Designing a minibinder against an RsbT co-antagonist protein

The target is the RsbT co-antagonist protein RsbRD N-terminal domain-containing protein from Acidobacteriota, possibly just one domain of it.

Target sequence: MIALRLVQLIEDHSEELAEGLTKKLLSSERTRDLQRLPANELHERCHEIYRHLSEWLLTKTEHDVEVAYKALGARRAGQGISMAGLTWAILLTKEHLWSFLEWEGVHGGLHNVFGELELLRLLDQFFDRAVYYATDGYEEAISTRAA

Starting binder sequence: SMEALIREIERAAERASRLIDEIEEEFGPNDRDLRQFQQKLDRLRGELDAFIREYERQGGRASPAERKDFEWLLRVLRKLIEAIEKRIEERRNQ

Predicted structure:
């Protein structure tokens, strides 16, 4: 059973989360090449995940995730972003969300431990799939250009 | 009360999410399973309609926070119902 209140809380703070993540990505050594992206593209990508988290976790199929993240990987390859930068950006998206949840746990009074565990499992599964499919799409795009 | 209504729609959304898990765990075609899934879907649709009607009766007295919570859960439940419909239809075509 999923803690829907936590998902709602994340979506409610999606703009704040996206702004914070965007700043982290642009300042992090491992993802600094993202500065090459159009100014609003990075922010909109960060915001999309947090704003629609209930869809990504609850309603989208693995095929939906595959299609979306293969397309992202191919796009980043075409934009000259490194695979390391791409993958770290996805991982930092998850880590930034963990930091938010830890903050809410200390100051927000989180009470549903079992719901939190199921949410964390679903989030981890989603991000694992996202990284896999993004690298798959990236490699496919690189191979196509080399052919 | 709005508190009770919010709890009821939250529980319905949780049941809908579990139904998606059940559908995705099924292996091979089975008419009995598909009929059972369809029955659960029909109940969720009926509950959605009832939640909307009850919200319209109570919504003038809802706090801004209660209105926000109910409307978020309503959107989630609608999307879950749509996802269930799609999965049942895909299973029927296999």
């Amino acid at each position: 059973m999923i803690a829907l209140r936590l998902v709602q809380l994340i979506e409610d703070h999606s703009e704040e989360l996206a702004e914070g993540l965007t700043k982290k990505l642009l300042s992090s050594e491992r993802t600094r090449d993202l500065q090459r992206l159009p100014a609003n593209e990075l922010h909109e990508r960060c915001h999309e995940i947090y704003r629609h988290l209930s869809e990504w976790l609850l309603t989208k199929t693995e095929h939906d995730v595959e299609v979306a993240y293969k397309a992202l990987g191919a796009r980043r390859a075409g934009q000259g972003i490194s695979m390391a930068g791409l993958t770290w950006a996805i991982l930092l998206t998850k880590e930034h969300l963990w930091s938010f949840l830890e903050w809410e746990g200390v100051h927000g009074g989180l009470h549903n431990v079992f719901g939190e565990l199921e949410l964390l499992r679903l989030l981890d599964q989603f991000f694992d799939r996202a990284v896999y499919y993004a690298t798959d799409g990236y490699e496919e795009a690189i191979s196509t250009r080399a052919a | 009360s709005m508190e009770a209504l919010i709890r009821e729609i939250e529980r319905a959304a949780e049941r809908a999410s579990r139904l998606i898990d059940e559908i995705e765990e099924e292996f091979g075609p089975n008419d009995r399973d598909l009929r059972q899934f369809q029955q659960k879907l029909d109940r969720l649709r009926g509950e959605l309609d009832a939640f909307i009607r009850e919200y319209e009766r109570q919504g003038g007295r809802a706090s801004p926070a209660e209105r926000k919570d109910f409307e978020w859960l309503l959107r989630v439940l609608r999307k879950l119902i749509e996802a269930i419909e799609k999965r049942i239809e895909e299973r029927r075509n296999q």

All structures and binding changes here are computed predictions rather than measurements.

In the first step, once Glu14Ile and Leu80Arg are introduced, the binder is predicted to become much weaker than the starting design, our first incumbent. In that design, binder Glu14 lies against target Met1, and binder Leu80 against target Leu58 and Thr59. The variant cannot be placed reliably on the target. A charge beside Leu58 is plausibly costly, but the two mutations cannot be judged separately.

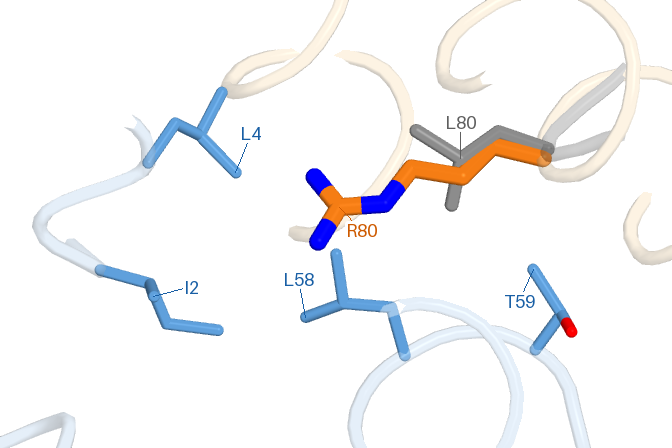
Leu80Arg is overlaid on the incumbent's pose near target Ile2, Leu4, Leu58 and Thr59, with the old side chain gray, the new one orange and target residues blue. These views use one predicted model apiece and draw its polar contacts as dashes; the text follows the consensus of the predictions, so the two can differ.

Next, the Gln58Lys and Lys79Ile variant should bind far less tightly than the incumbent. Binder Gln58, on helix 2, has no steady target contact, whereas Lys79, on helix 3, rests against target Glu55 and forms a salt bridge with it. Isoleucine cannot pair with a charge, so Lys79Ile is the likelier culprit, though no dependable pose emerges to check this.

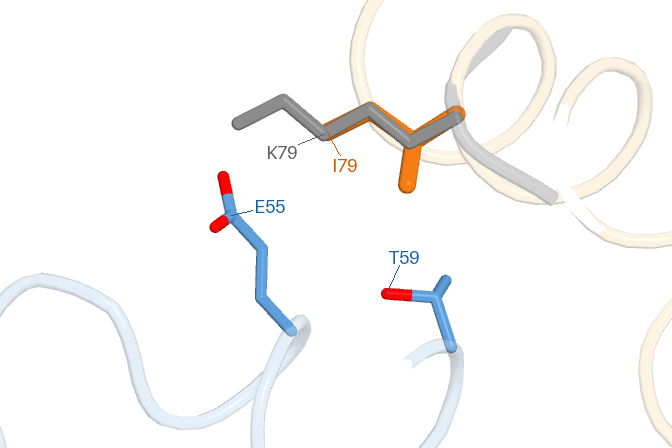
Lys79Ile is overlaid on the incumbent's pose near target Glu55 and Thr59.

The complex with the binder bearing Ala83Tyr is likely much looser. Binder Ala83, further along helix 3, sits against target Thr59. With tyrosine there, the binder's placement becomes uncertain, which suggests that the space suits a methyl group and cannot take a large ring.

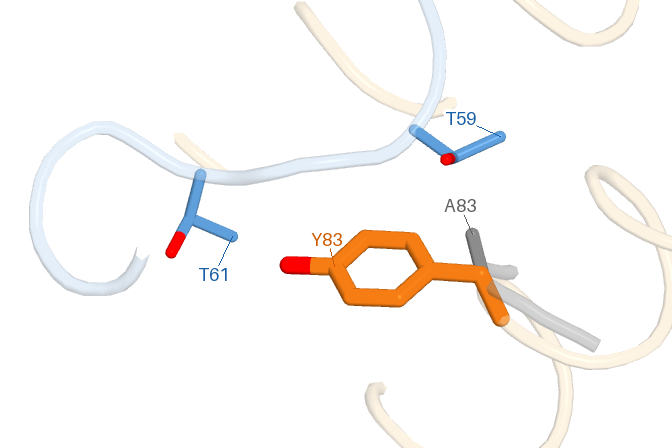
Ala83Tyr is shown with target Thr59 and Thr61.

If the binder is given Glu10Ser, Arg18Gln and Lys68Arg, it will likely bind far worse. On binder helix 1, Glu10 grazes target Leu4 and Arg5, and Arg18 grazes Met1. On helix 3, Lys68 forms a salt bridge with target Asp12. Arginine keeps that positive charge, so the old contacts offer no clear explanation, and the variant has no trustworthy pose.

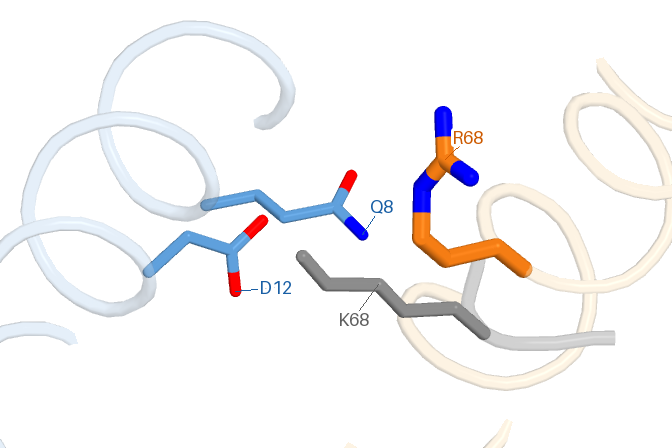
Lys68Arg is shown with target Gln8 and Asp12.

Now take Val76Leu: predicted binding improves over the incumbent. Binder Val76, on helix 3, only brushes target Ser54 and Leu58, while leucine packs against both Leu4 and Leu58. The longer side chain appears to fill a hydrophobic gap, and leucine also suits a helix better than valine does. This variant becomes the incumbent.

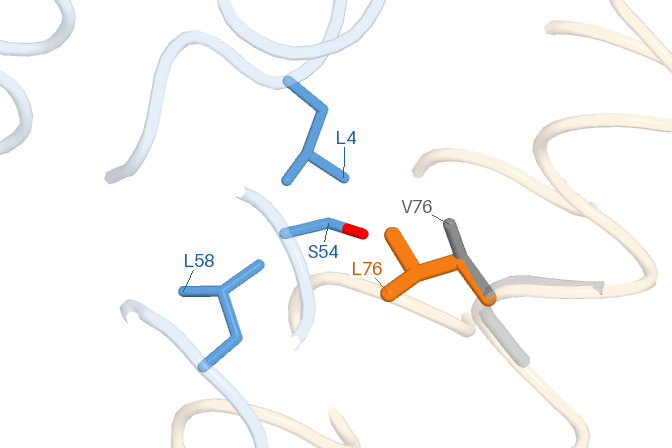
Val76Leu is shown with target Leu4, Ser54 and Leu58.

Once Glu10Asp, Ala13Val and Leu80Met are introduced, the modelled binding becomes weaker. Binder Asp10 still skims target Leu4 but no longer reaches Arg5, and Val13 presses on Leu4 where alanine hardly met it. Meanwhile binder Met80 makes only glancing contact with target Leu58 and Thr59, and Leu76 loses its packing on Leu4. One new contact apparently fails to repay those given up.

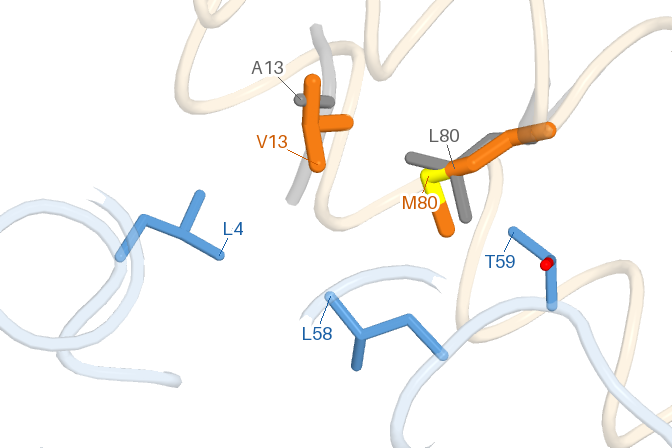
Leu80Met and Ala13Val are shown with target Leu4, Leu58 and Thr59.

The Leu80Phe variant should bind less tightly than the incumbent. Phenylalanine lies against target Leu58 and Thr59 just as leucine does, but binder Leu76, one turn away, loses its hold on Leu58. The ring may disturb its neighbor's fit, so a larger hydrophobic residue need not mean better packing.

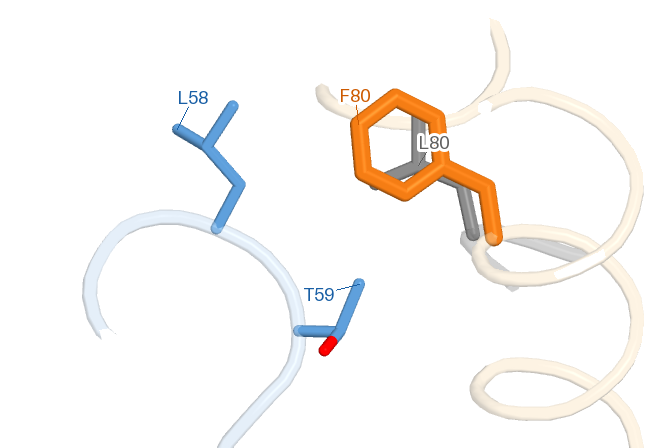
Leu80Phe is shown with target Leu58 and Thr59.

The complex with the binder bearing Glu14Asn and Ala65Gln is likely tighter. In the incumbent, binder Glu14 rests on target Met1 and Leu4. Asparagine instead meets Met1 and Ile2 and hydrogen bonds to the Ile2 backbone, while binder Leu73 gains packing on target Leu4. A short amide is well suited to an exposed loop backbone. Binder position 65 has no steady contact before or after, so Asn14 is the more plausible contributor, though it is not tested alone. Both mutations pass into the new incumbent.

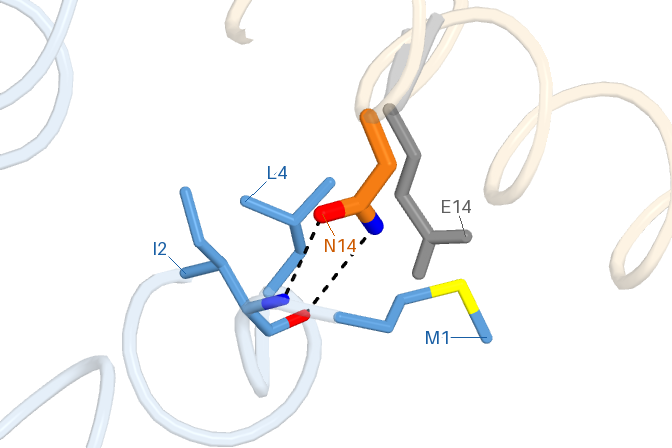
Glu14Asn is shown with target Met1, Ile2 and Leu4.

If the binder is given Arg7Glu and Asp69Thr, it will likely bind much worse. Binder Arg7, on helix 1, makes no steady contact, while Asp69, on helix 3, now has a salt bridge with target Arg5 and a hydrogen bond to Gln8. Threonine cannot keep the salt bridge, and the charge reversal at position 7 could act indirectly. With no reliable pose, the cause stays open.

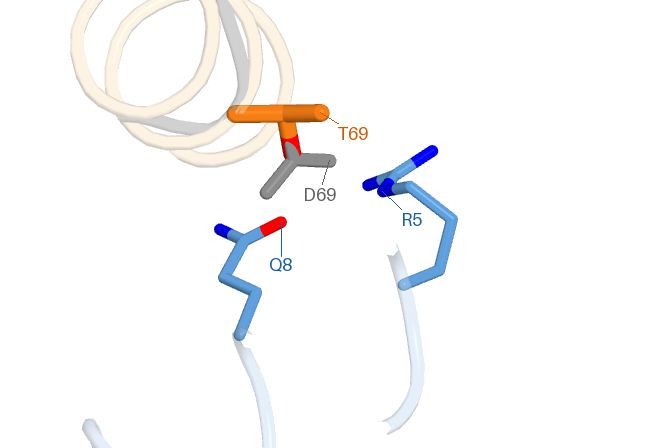
Asp69Thr is overlaid on the incumbent's pose near target Arg5 and Gln8.

Consider Glu10Gly: computed binding deteriorates sharply. Binder Glu10 packs against target Leu4 in the incumbent, but glycine scarcely reaches it, and distant binder Ala83 also loses its packing on target Thr59. Glycine removes the side chain and tends to destabilize helices, and either effect could unsettle the binder's seating.

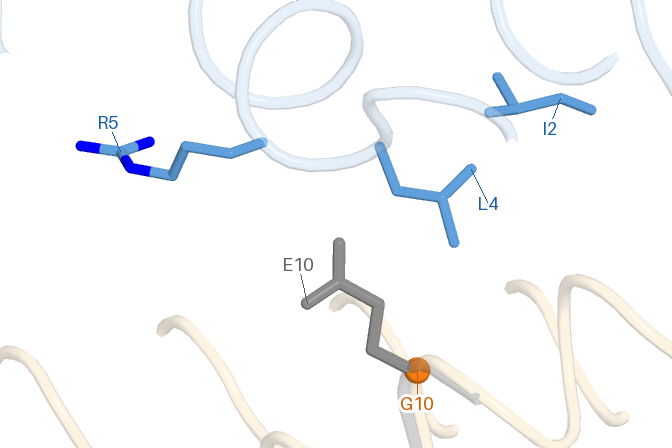
Glu10Gly is shown with target Ile2, Leu4 and Arg5.

Once Ser17Ala, Gly59Lys and Asp69Thr are introduced, the binder is predicted to become tighter. Binder Ala17, like the serine, grazes target Ile2 and Leu58, and binder position 59 remains without steady contact. Thr69 gives up both aspartate bonds and merely brushes target Gln8, but binder Glu10 takes over the salt bridge with Arg5. Alanine and lysine also favor helices more than the residues they replace. No single mutation can be credited, but Asp69 is evidently dispensable here, so its loss may not explain the earlier result with Arg7Glu. All three mutations join the incumbent.

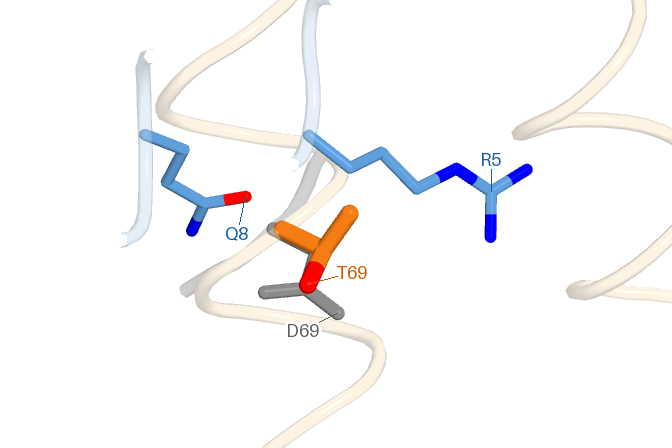
Asp69Thr is shown with target Arg5 and Gln8.

The Asn14Phe variant should bind far less tightly. The ring leaves target Met1 and Ile2, giving up the backbone hydrogen bond, and lies against Leu4, Leu58 and Glu118. Binder Glu10, Ala17 and Glu24 gain packing on target Ile2, Leu58 and Thr61, respectively. However, Glu10 loses its salt bridge to target Arg5, and binder Trp72 and Leu76 lose packing on target Glu11 and Leu4. The bulk seems to shift the binder into a poorer fit.

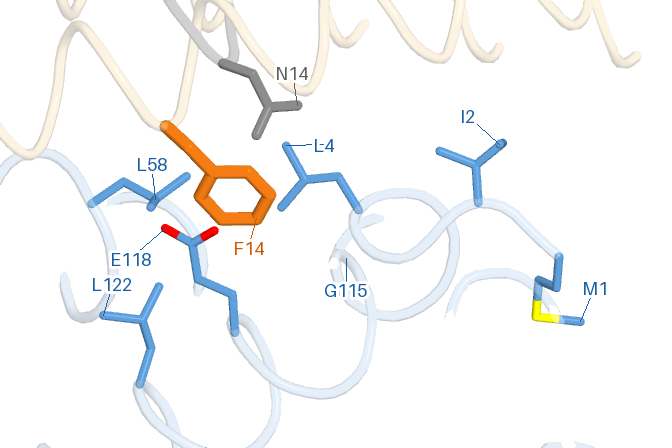
Asn14Phe is shown with target Met1, Ile2, Leu4, Leu58, Gly115, Glu118 and Leu122.

The complex with the binder bearing Arg7Leu, Asn14Phe and Leu80Arg is likely far looser. Binder Arg7 only skims target Arg5, but the other mutations remove the hydrogen bond to target Ile2 and put a charge beside Leu58. No credible pose results. Asn14Phe is costly by itself, so we learn little about its companions.

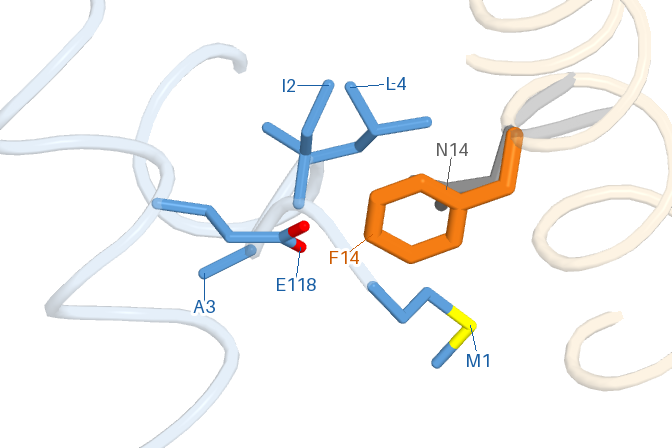
Asn14Phe is overlaid on the incumbent's pose near target Met1, Ile2, Ala3, Leu4 and Glu118.

If the binder is given Leu80Pro and Ala83Val, it will likely bind much worse. Binder Pro80 keeps target Thr59 but loses Leu58, Val83 hardly touches Thr59, and Arg87 loses its hydrogen bond to the Thr59 backbone. New contacts from binder Ala17, Glu24 and Thr69 to target Leu58, Thr61 and Gln8 do not compensate. Proline lacks the amide hydrogen that a helix needs and may distort this end of helix 3.

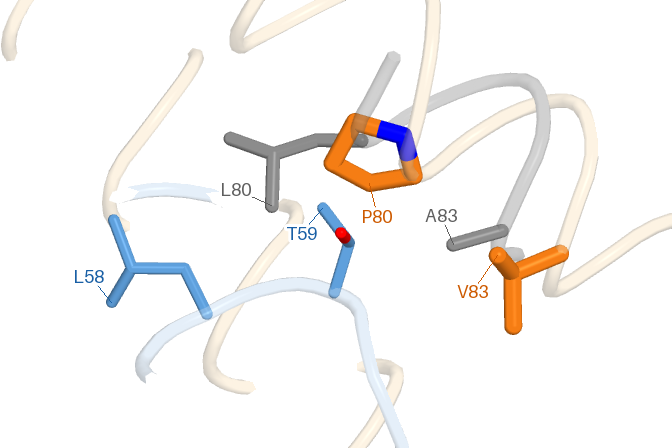
Leu80Pro and Ala83Val are shown with target Leu58 and Thr59.

Take Leu73Lys with Leu80Glu: predicted binding falls steeply. Binder Leu73 covers target Leu4, and Leu80 covers Leu58 and Thr59. Both become charged, and the variant finds no convincing pose. The likely cost is that of stripping water from charges placed against a largely nonpolar surface.

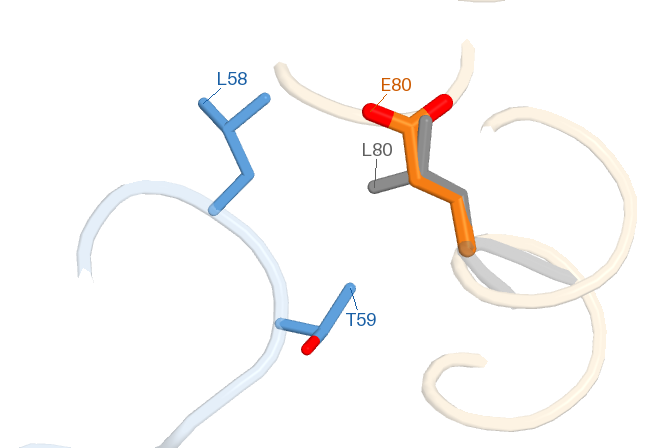
Leu80Glu is overlaid on the incumbent's pose near target Leu58 and Thr59.

Once Asn14Tyr and Arg87Lys are introduced, the binder is expected to become much weaker. Binder Tyr14 retains the contacts with target Met1 and Ile2, including the backbone hydrogen bond, and adds Leu4. Binder Lys87 loses arginine's hydrogen bond to the target Thr59 backbone and rests on Thr61, as Glu24 now does too. That lost bond may matter, as may the bulk at position 14. Keeping the bond to Ile2 is not enough in this variant.

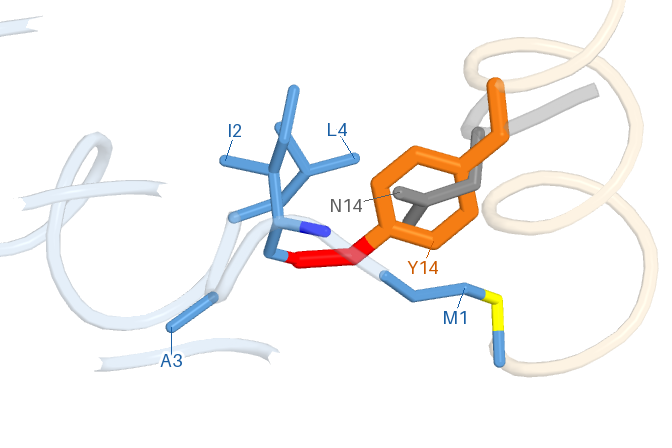
Asn14Tyr is shown with target Met1, Ile2, Ala3 and Leu4.

The Arg7His, Glu10Lys and Leu76Arg variant should bind far less tightly. Binder Arg7 has only marginal contact, but Glu10Lys turns the partner of target Arg5 into a like charge, and Leu76Arg puts a charge where leucine spans target Leu4 and Leu58. Either could account for the lack of a dependable pose.

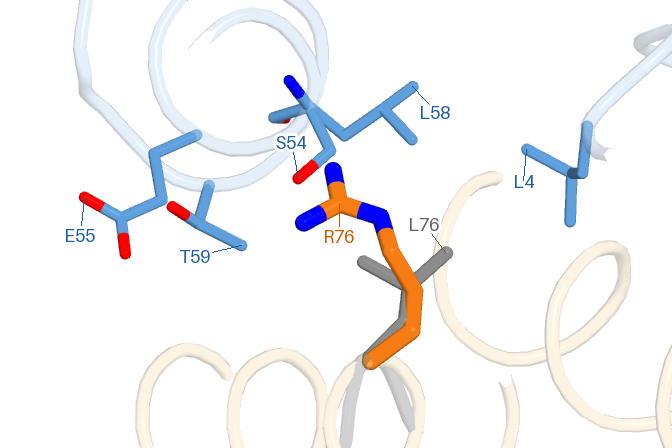
Leu76Arg is overlaid on the incumbent's pose near target Leu4, Ser54, Glu55, Leu58 and Thr59.

The complex with the binder bearing Arg7Ser, Asn14Phe and Leu80Phe is likely much looser. Serine replaces a binder residue that just brushes target Arg5, while the rings replace the residues that meet target Met1 and Ile2, and Leu58 and Thr59. The pose is unresolved, but each phenylalanine is unfavorable alone, and combining them brings no rescue.

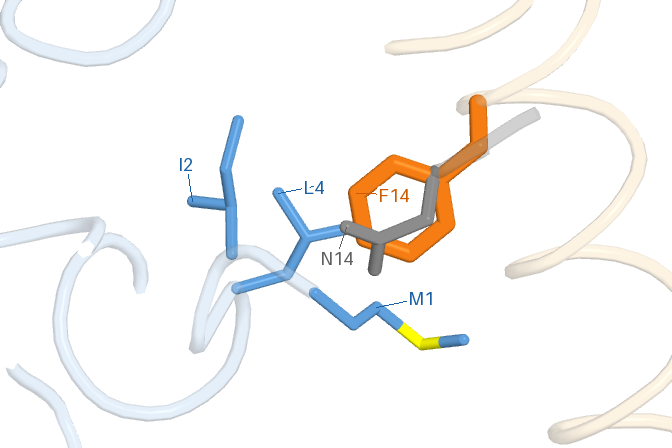
Asn14Phe is shown with target Met1, Ile2 and Leu4.

The best design overall carries Glu14Asn, Ser17Ala, Gly59Lys, Ala65Gln, Asp69Thr and Val76Leu. It is predicted to bind far better than the starting design, with a confidently modelled interface.

Final binder sequence: SMEALIREIERAANRAARLIDEIEEEFGPNDRDLRQFQQKLDRLRGELDAFIREYERQKGRASPQERKTFEWLLRLLRKLIEAIEKRIEERRNQ

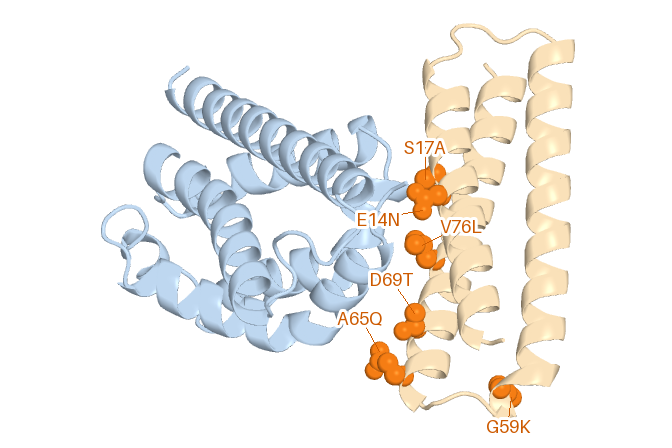
The final complex is shown with the target pale blue, the binder pale orange and the side chains that differ from the start as orange spheres.

For this target, the predictions favor a hydrophobic center of closely fitted side chains. Binder Leu73, Leu76 and Leu80 cover target Leu4, Leu58 and Thr59, and a small alanine at position 83 sits against Thr59. Binder Trp72, never varied, lies across target Leu4, Val7, Gln8, Glu11 and Ser54 and hydrogen bonds to Glu11.

Around this center, the favored design pairs opposite charges: binder Glu10 with target Arg5, Lys68 with Asp12, and Lys79 with Glu55. It also engages the target's loop backbone, through a compact amide, binder Asn14, at Ile2 and through Arg87 at Thr59. Tests of single mutations argue against rings at binder positions 14, 80 and 83 and glycine at position 10. Combined mutations suggest, less firmly, avoiding charges at 73, 76 and 80, proline within helix 3, and the loss of Lys79 or Arg87.